Designing a minibinder against single-stranded DNA-binding protein

The starting design is a helical minibinder of 68 residues that lies across several strands of its target, single-stranded DNA-binding protein, and reaches into the neighboring loops. All structures and binding effects described here are inferred by computation, and none is measured.

Target sequence: MSGSLNKVQLIGRLGADPEIKQMVNGKNVARLSVATSQSWKDKSTGERKEKTEWHRVVIFNEGLVNIVQQYLKKGANVYLEGQLSTRKWKDEKSGQDKYSTEVVLQGYNSSLTMLGGKNNPNNSNEASQEKSSLPNDQMSQDNSDLDDEIPF

Starting design: SFFAAYGRSPDPAANDAFYDIYHYWMDGATRRQVQDLLDEVRRMPDSEDVRYLRRMLELMIARIDRNQ

Predicted structure:
């Protein structure tokens, strides 16, 4: 038996409120727009640089959809596990083939965890969590303008 | 069916068809697109999951026809 692995893990922030829609079979589906960012210091200029990637996430897992519906909103910080799926479809307006890649949370092998926001600052919660923990709502670099800049 | 219990079929073709149904539902589709997928699903080996997909597509077509 040959082996393969299709597993995606993301820690990121929602760029918009989740889209939740009931499918024709009566079950709900959730769709998220998740931003992940990398930052580094440019050695030649000393300037801080940042790159943001946007991920389409779809959730068919009913328990996770319920969590999304009840608790998640724009700006929420999440950890998730799912699988990549790429779909080819025909855009009827242009007549061209189009491709969409999504992270799919389906079945019991998927997970979604809300990452808590920072606690109050008077308990010596220092900036030491900026690298290893991403429960921080401060990941957005553009003052929460992400909903106007979602590329998909 | 497996879709009802787990949201994913062990049959890869059924999962691919379900994913197309999801996109048609979420992003819109023409009647022709939905009918073509229904014709494809009708050619698949019979199973609980395939029958579930057929029912979904039939309901989608009925909804499109009602809204025309």
């Amino acid at each position: 038996m040959s082996g393969s692995l299709n597993k995606v893990q993301l820690i990121g922030r929602l760029g918009a409120d989740p889209e939740i829609k009931q499918m024709v079979n009566g079950k709900n589906v959730a769709r998220l727009s998740v931003a992940t960012s990398q930052s580094w210091k440019d050695k030649s200029t000393g300037e801080r640089k940042e790159k943001t990637e946007w991920h389409r996430v779809v959730i068919f897992n009913e328990g996770l959809v319920n969590i999304v519906q009840q608790y998640l909103k724009k700006g929420a910080n999440v950890y998730l596990e799912g699988q990549l799926s790429t779909r080819k479809w025909k855009d009827e307006k242009s007549g061209q083939d189009k491709y969409s890649t999504e992270v799919v949370l389906q079945g019991y092998n998927s997970s979604l965890t809300m990452l808590g926001g920072k606690n109050n600052p008077n308990n010596s919660n220092e900036a030491s969590q900026e690298k290893s923990s991403l429960p921080n709502d401060q990941m957005s670099q553009d003052n929460s303008d992400l909903d106007d800049e979602i590329p998909f | 069916s497996f879709f009802a219990a787990y949201g994913r079929s062990p049959d890869p073709a059924a999962n691919d068809a379900f994913y197309d149904i999801y996109h048609y539902w979420m992003d819109g589709a023409t009647r022709r697109q939905v009918q073509d997928l229904l014709d494809e699903v009708r050619r698949m080996p019979d199973s609980e999951d395939v029958r579930y997909l057929r029912r979904m597509l039939e309901l989608m077509i009925a909804r499109i026809d009602r809204n025309q």

Binder helix 2 supplies most of the interface. Its F18, Y19 and Y22 gather around target F60, while W25 and M26 cover the stretch from target E19 to V24 and polar groups meet target R31, R87 and E102. Helix 4 leans on the target loop bearing V24 and N25, and helix 1 and the loop after it reach target K27 and Q106. Each candidate edits the binder that is the running best, at first the starting design, and is compared with it.

Q: Will the target be bound less tightly after A4Q/Y22M/T30W?

A: Yes, much less tightly, by prediction. Binder Y22 in helix 2 rests against target V29, V58 and F60 and hydrogen-bonds to R31 and E102, a double role methionine cannot fill. Binder A4 makes a backbone hydrogen bond to target K27, and loop residue T30 touches target E92. The candidate has no reliable modelled placement, and the blame cannot be divided among its edits.

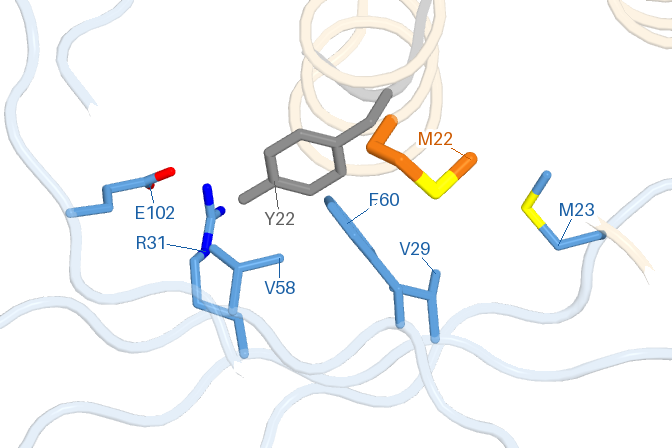
Y22M beside target V29, R31, V58, F60 and E102, with the old side chain gray, the new one orange and target residues blue. In every panel, a dashed line is a polar contact in that particular model; the description keeps to bonds found in a majority of the models.

Q: Assess whether Y22E damages binding to the target.

A: It does; predicted binding suffers badly, and no dependable pose emerges. Glutamate removes the ring and brings a negative charge near a hydrophobic patch and target E102, either of which could explain the loss. This single edit shows that position 22 matters in its own right.

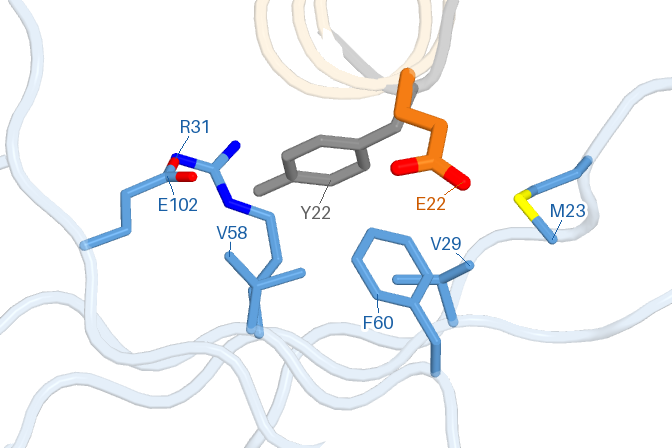
Y22E with target M23, V29, R31, V58, F60 and E102.

Q: True or false: relative to the running best, R8I/Y24L would favor binding to the target.

A: False; predicted binding is about unchanged. In the loop after helix 1, binder I8 still touches target Q106 but lacks arginine's hydrogen bond. Binder Y24 only grazes target R87, and L24 makes no lasting contact. Binder Y22 also loses its contacts with target E102. Neither edited side chain seems essential, but the edits are not kept.

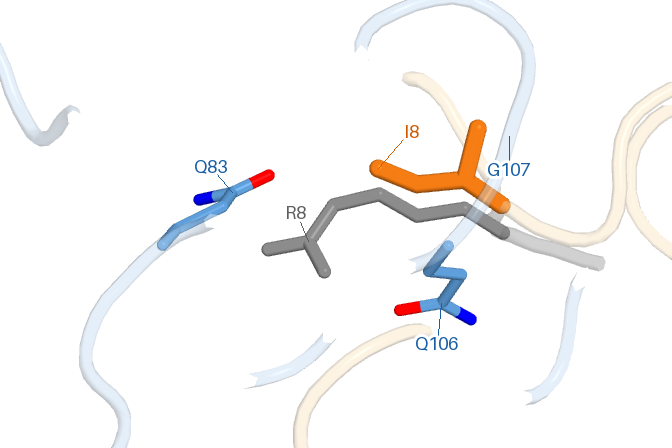
R8I with target Q83, Q106 and G107.

Q: Would swapping the running best for the N15G variant improve our hit against the target?

A: No, it is a predicted setback, with an uncertain pose. Binder N15 merely brushes target Q106, so contacts explain little. Glycine may make helix 2 too flexible.

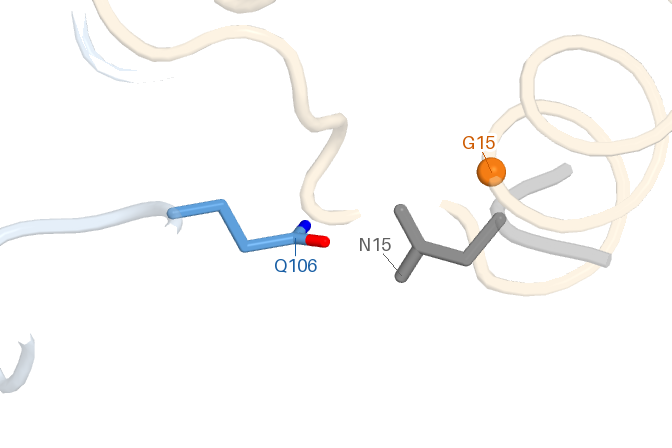
N15G beside target Q106.

Q: Give a verdict on A4M/Y22L: tighter, looser, or same binding?

A: Much looser, as modelled, with no trustworthy placement. Leucine is hydrophobic but lacks the flat ring and the hydroxyl with which binder Y22 meets target F60, R31 and E102. That is a plausible cause, though A4M, where the binder backbone meets target K27, may contribute.

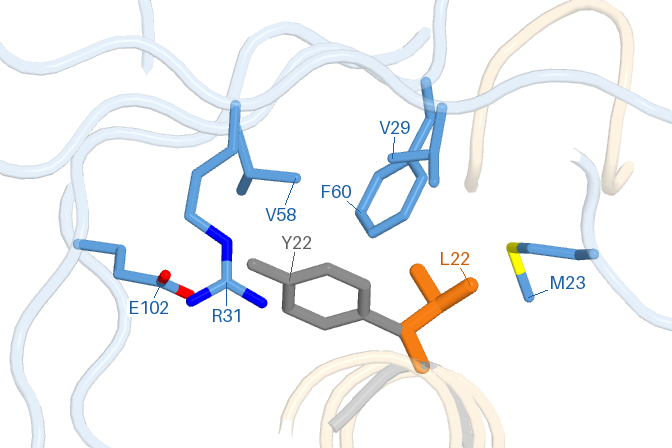
Y22L laid onto the earlier design's pose, with target V29, R31, V58, F60 and E102.

Q: Does R8K/Y22E compromise recognition of the target?

A: Yes, predicted recognition is severely compromised, and the pose is unresolved. Lysine keeps the charge of binder R8, which lies by target Q106. Y22E alone already causes a large loss, so this says little about R8K except that it brings no rescue.

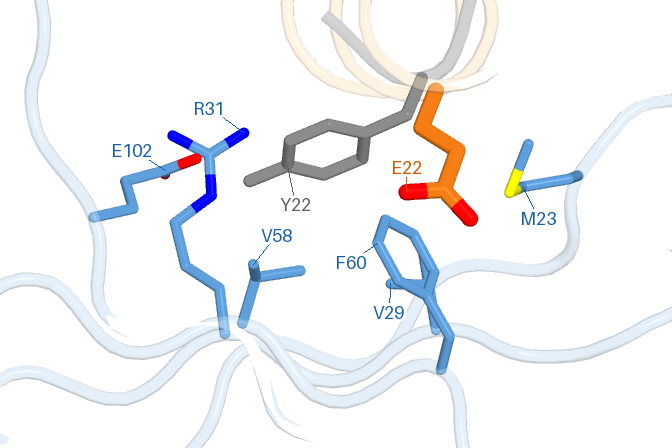
Y22E superimposed on the earlier pose, among target V29, R31, V58, F60 and E102.

Q: Will the target be bound less tightly after L59N?

A: Yes, far less tightly in the prediction, which settles on no clear arrangement. Binder L59 in helix 4 sits against target V24. Asparagine is short, polar and poorly suited to helices, so it probably covers that valine badly and may unsettle the helix.

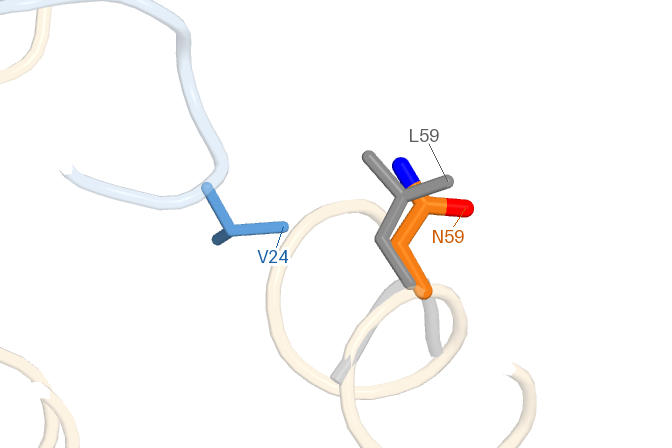
L59N laid onto the earlier design's pose, next to target V24.

Q: Assess whether H23P/D27N damages binding to the target.

A: It does; computed binding falls sharply, leaving no credible pose. Binder H23 lies against target R87 and hydrogen-bonds to E102, while binder D27 forms a salt bridge with target R31. Proline probably distorts helix 2, and asparagine removes the bridge's negative charge, but the effects cannot be separated.

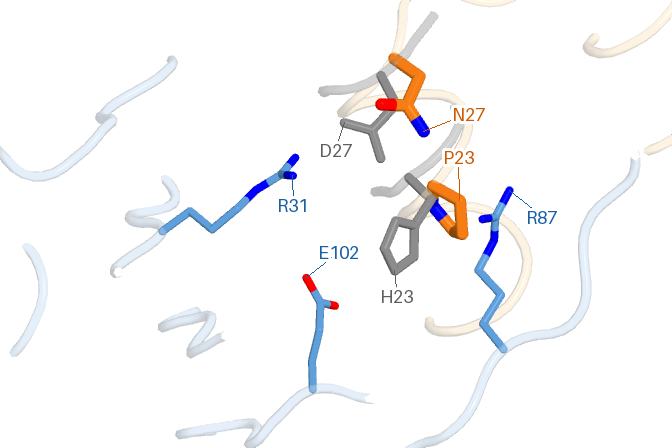
H23P/D27N placed on the earlier pose, with target R31, R87 and E102.

Q: True or false: relative to the running best, M56V would favor binding to the target.

A: False; it is predicted to disfavor binding strongly, and the placement becomes unreliable. Binder M56 extends from helix 4 to target V24 and N25. Valine is also hydrophobic, but its short, branched side chain probably lacks the reach and fits a helix less well.

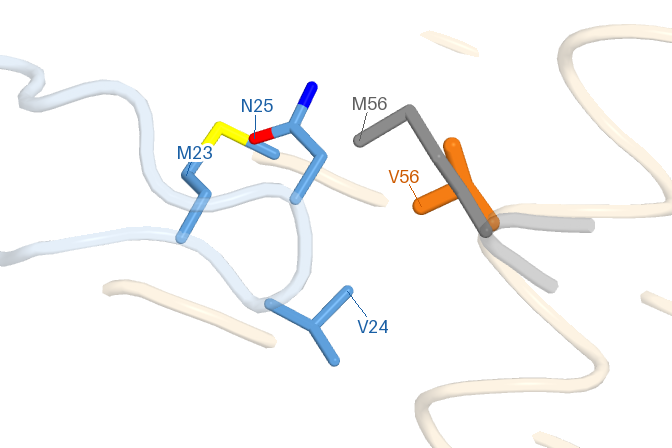
M56V with target M23, V24 and N25.

Q: Would swapping the running best for the Q33F variant improve our hit against the target?

A: No, a setback is expected, and the pose is in doubt. Binder Q33 in helix 3 only skims target K90 and E92. Phenylalanine may be a poor neighbor for these charges, though such faint contacts do not really explain the result.

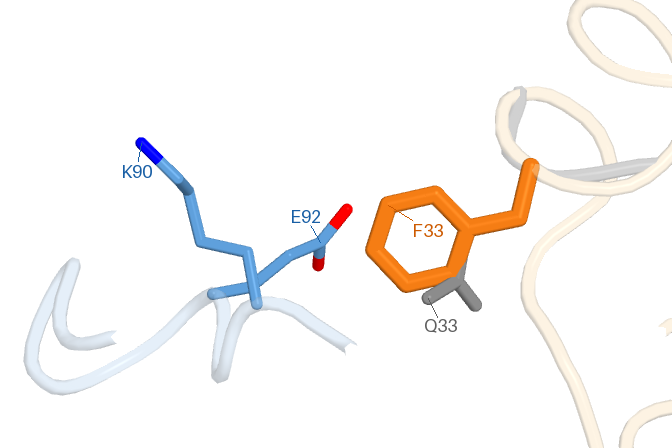
Q33F near target K90 and E92.

Q: Give a verdict on M26W: tighter, looser, or same binding?

A: Tighter, by prediction. Binder M26 in helix 2 touches target E19, K21, V29 and R31. W26 keeps these partners, adds I20 and A30, and makes a backbone hydrogen bond with K21. The broad indole ring probably covers these strands more fully, lying along the hydrocarbon parts of their long charged side chains. M26W enters the running best.

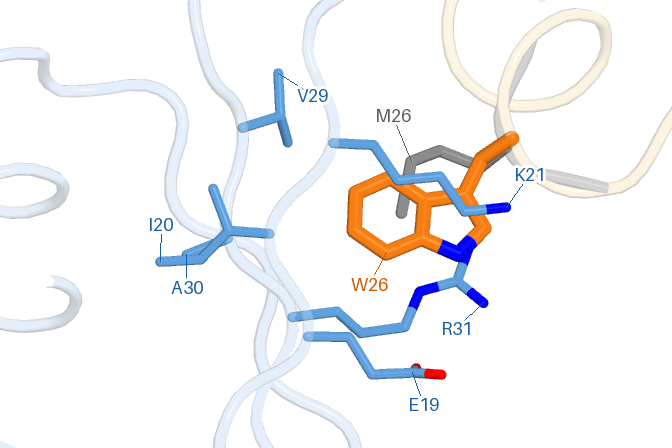
M26W with target E19, I20, K21, V29, A30 and R31, the old binder laid onto the new pose.

Q: Does Y6F/Y22I/Y52H compromise recognition of the target?

A: Yes, modelled recognition drops steeply, with no firm pose. Binder Y6 in helix 1 only brushes target F60, Q106 and G107, while Y52 in helix 4 touches and hydrogen-bonds to target N25. Isoleucine cannot supply the ring or hydroxyl of binder Y22, making it the likeliest cause, though it is not tested alone.

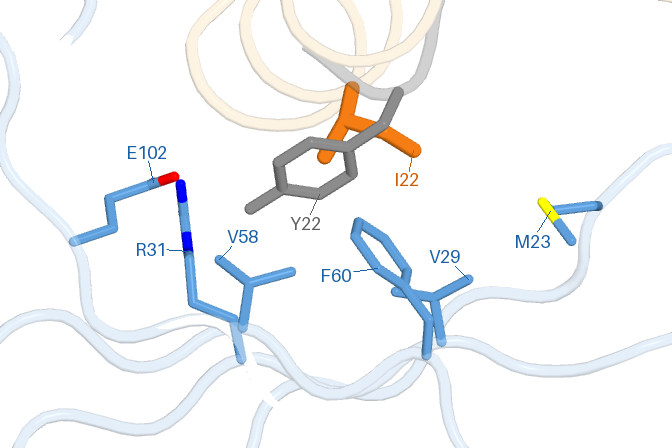
Y22I among target M23, V29, R31, V58, F60 and E102.

Q: Will the target be bound less tightly after D27Y?

A: Yes, less tightly, as computed. Binder Y27 hydrogen-bonds to target R31 in place of the salt bridge, and nearby binder H23 loses its hydrogen bond to target E102. A compact, negative side chain seems to suit this charged cluster better than a bulky neutral one.

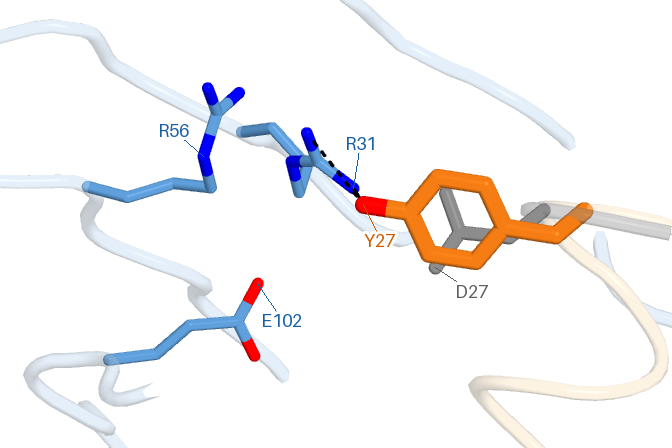
D27Y with target R31, R56 and E102.

Q: Assess whether L59R damages binding to the target.

A: It doesn't; predicted binding is about stable. Binder R59 touches target V24 as leucine does, probably through its hydrocarbon stem. Taken with L59N, this suggests that the position needs nonpolar reach and a helix-friendly residue, but can accept a charged tip. The running best keeps L59.

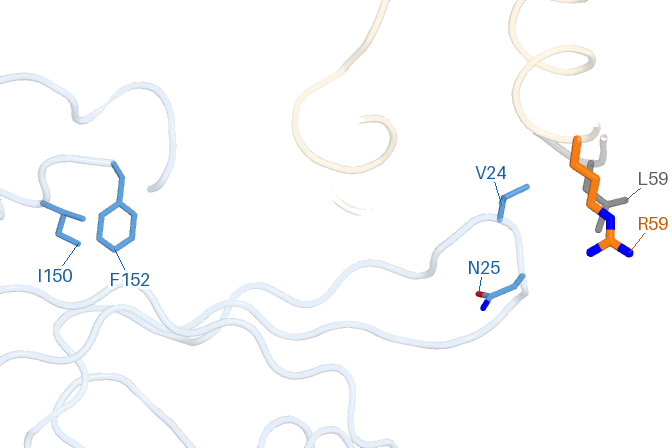
L59R with target V24, N25, I150 and F152.

Q: True or false: relative to the running best, Y22L/R66K would favor binding to the target.

A: False; it would greatly disfavor predicted binding, and no convincing pose is found. Binder R66 in helix 4 has no persistent target contact, and lysine is a mild substitution. Suspicion therefore falls on the loss of binder Y22 from its site by target V29, V58 and F60, even with W26 present.

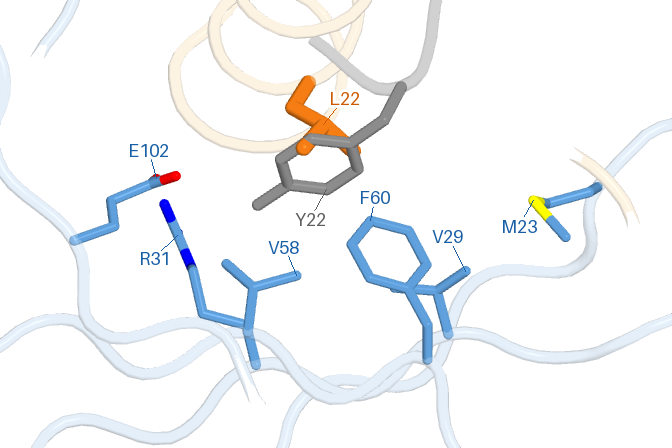
Y22L beside target M23, V29, R31, V58, F60 and E102.

Q: Would swapping the running best for the Y6Q/R8Q/Y52W variant improve our hit against the target?

A: Yes, an improvement is predicted. Where binder Y6 makes only glancing contact, Q6 hydrogen-bonds to target N61, pairs backbones with G107 and touches Y108. Binder Q8 gives up the hydrogen bond to target Q106 but lies against Q106 and G107. Binder W52 loses the hydrogen bond to target N25 yet spans N25 and K27.

Elsewhere, binder A5 gains a backbone pairing with target E62, binder F18 reaches target K27, and the backbone bond to K27 passes from binder A4 to F3. Binder M60 leaves target V24. Slimmer polar side chains may let helix 1 settle closer, but no edit can be credited alone. All three are carried forward.

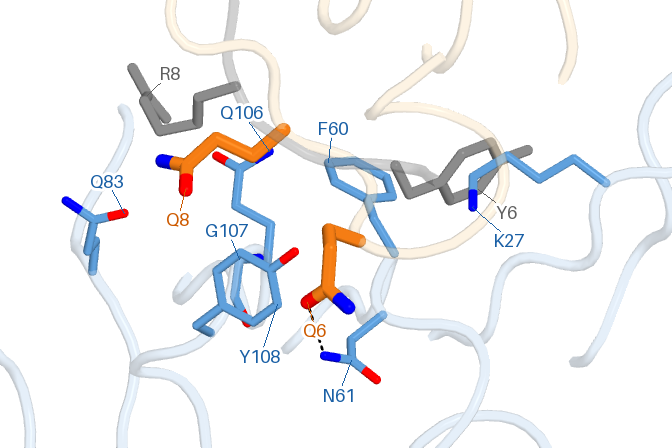
Y6Q/R8Q with target K27, F60, N61, Q83, Q106, G107 and Y108.

Q: Give a verdict on A5E: tighter, looser, or same binding?

A: About the same, as modelled. This helix 1 position bonds to target E62 backbone to backbone, which glutamate does just as alanine does. Binder A4 regains its bond to target K27, while binder W52 slips off target N25. The running best is unchanged.

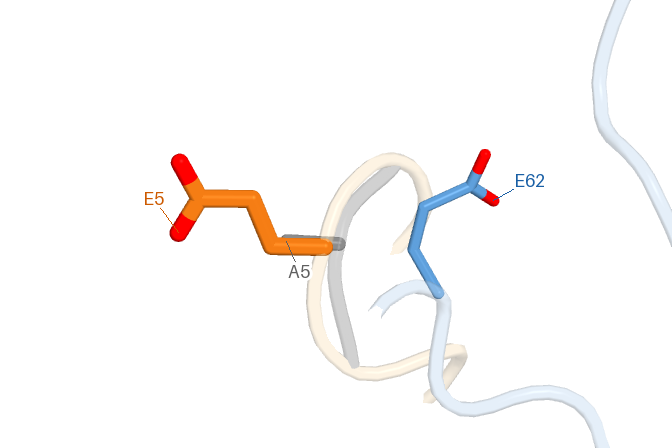
A5E beside target E62.

Q: Does F3L/A5E compromise recognition of the target?

A: No, predicted recognition improves. Binder F3 in helix 1 has a backbone hydrogen bond to target K27, which L3 only grazes, and binder E5 keeps the bond to target E62. Binder A4 bonds to K27 again and M60 returns to target V24, while binder Y19 loses touch with target R87 and V104. Since A5E alone is neutral, the gain points to F3L, by itself or together with E5, though these mixed contact changes do not show why. Both edits join the running best.

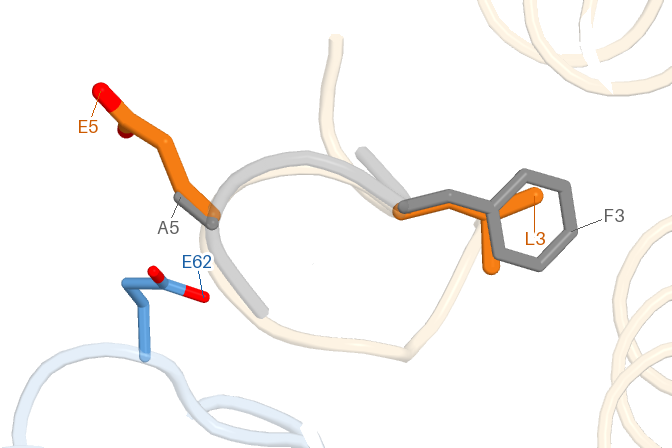
F3L/A5E with target E62.

Q: Will the target be bound less tightly after Q8T/W25M?

A: Yes, it is expected to be bound less tightly. Binder T8 keeps target Q106 but loses G107. In helix 2, binder M25 touches target K21 and M23 but lacks tryptophan's contact with V24 and its hydrogen bond to the Q22 backbone. Binder I21 and R63 pick up target M23 and V24, respectively, while binder W26 loses target I20 and the salt bridge from binder D27 to target R31 breaks. Losing the indole may loosen helix 2, but Q8T could share the blame. Neither edit is kept.

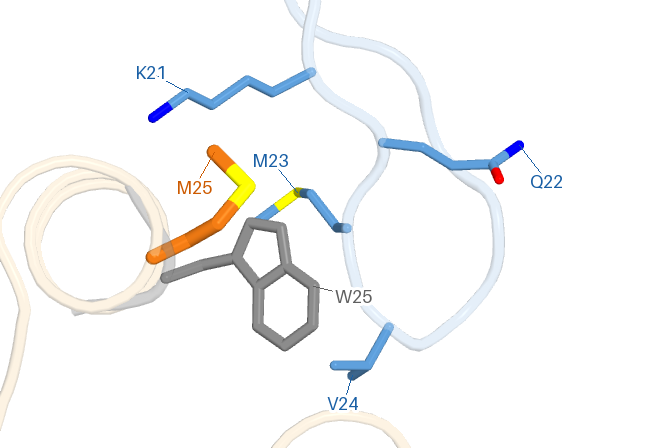
W25M with target K21, Q22, M23 and V24.

The best design overall carries F3L/A5E/Y6Q/R8Q/M26W/Y52W. It is predicted to bind far better than the starting design, and its interface is modelled with confidence.

Final design: SFLAEQGQSPDPAANDAFYDIYHYWWDGATRRQVQDLLDEVRRMPDSEDVRWLRRMLELMIARIDRNQ

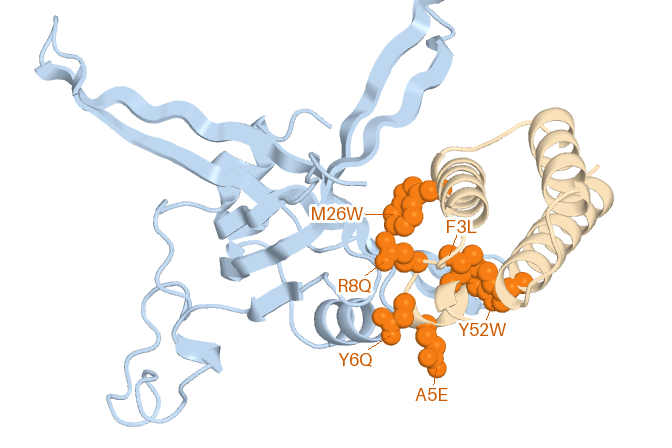
The whole final complex, with the target pale blue, the binder pale orange and the side chains that differ from the start as orange spheres.

For this target, the predictions favor an aromatic face on binder helix 2. Y22 offers a ring to target V29, V58 and F60 and hydrogen bonds to R31 and E102, and every candidate replacing it fares far worse. Tryptophan is preferred to methionine at binder position 26, over target E19 to K21 and V29. Binder F18, Y19 and W25 complete this face, though none is tested alone. Alongside it, the predictions favor negative D27 opposite target R31, with binder H23 retained by target E102.

On helix 4, they favor side chains with enough nonpolar length to reach the target loop at V24 and N25: methionine at 56, and leucine or arginine at 59. Binder W52 and glutamines at 6 and 8 are favored as a group, the glutamines meeting target N61, Q106 and G107, and L3 is favored in the company of E5. The changes to avoid are nonaromatic residues at binder position 22, short side chains at 56 or 59, bulky neutral rings at 27 or 33, and glycine or, probably, proline within helix 2.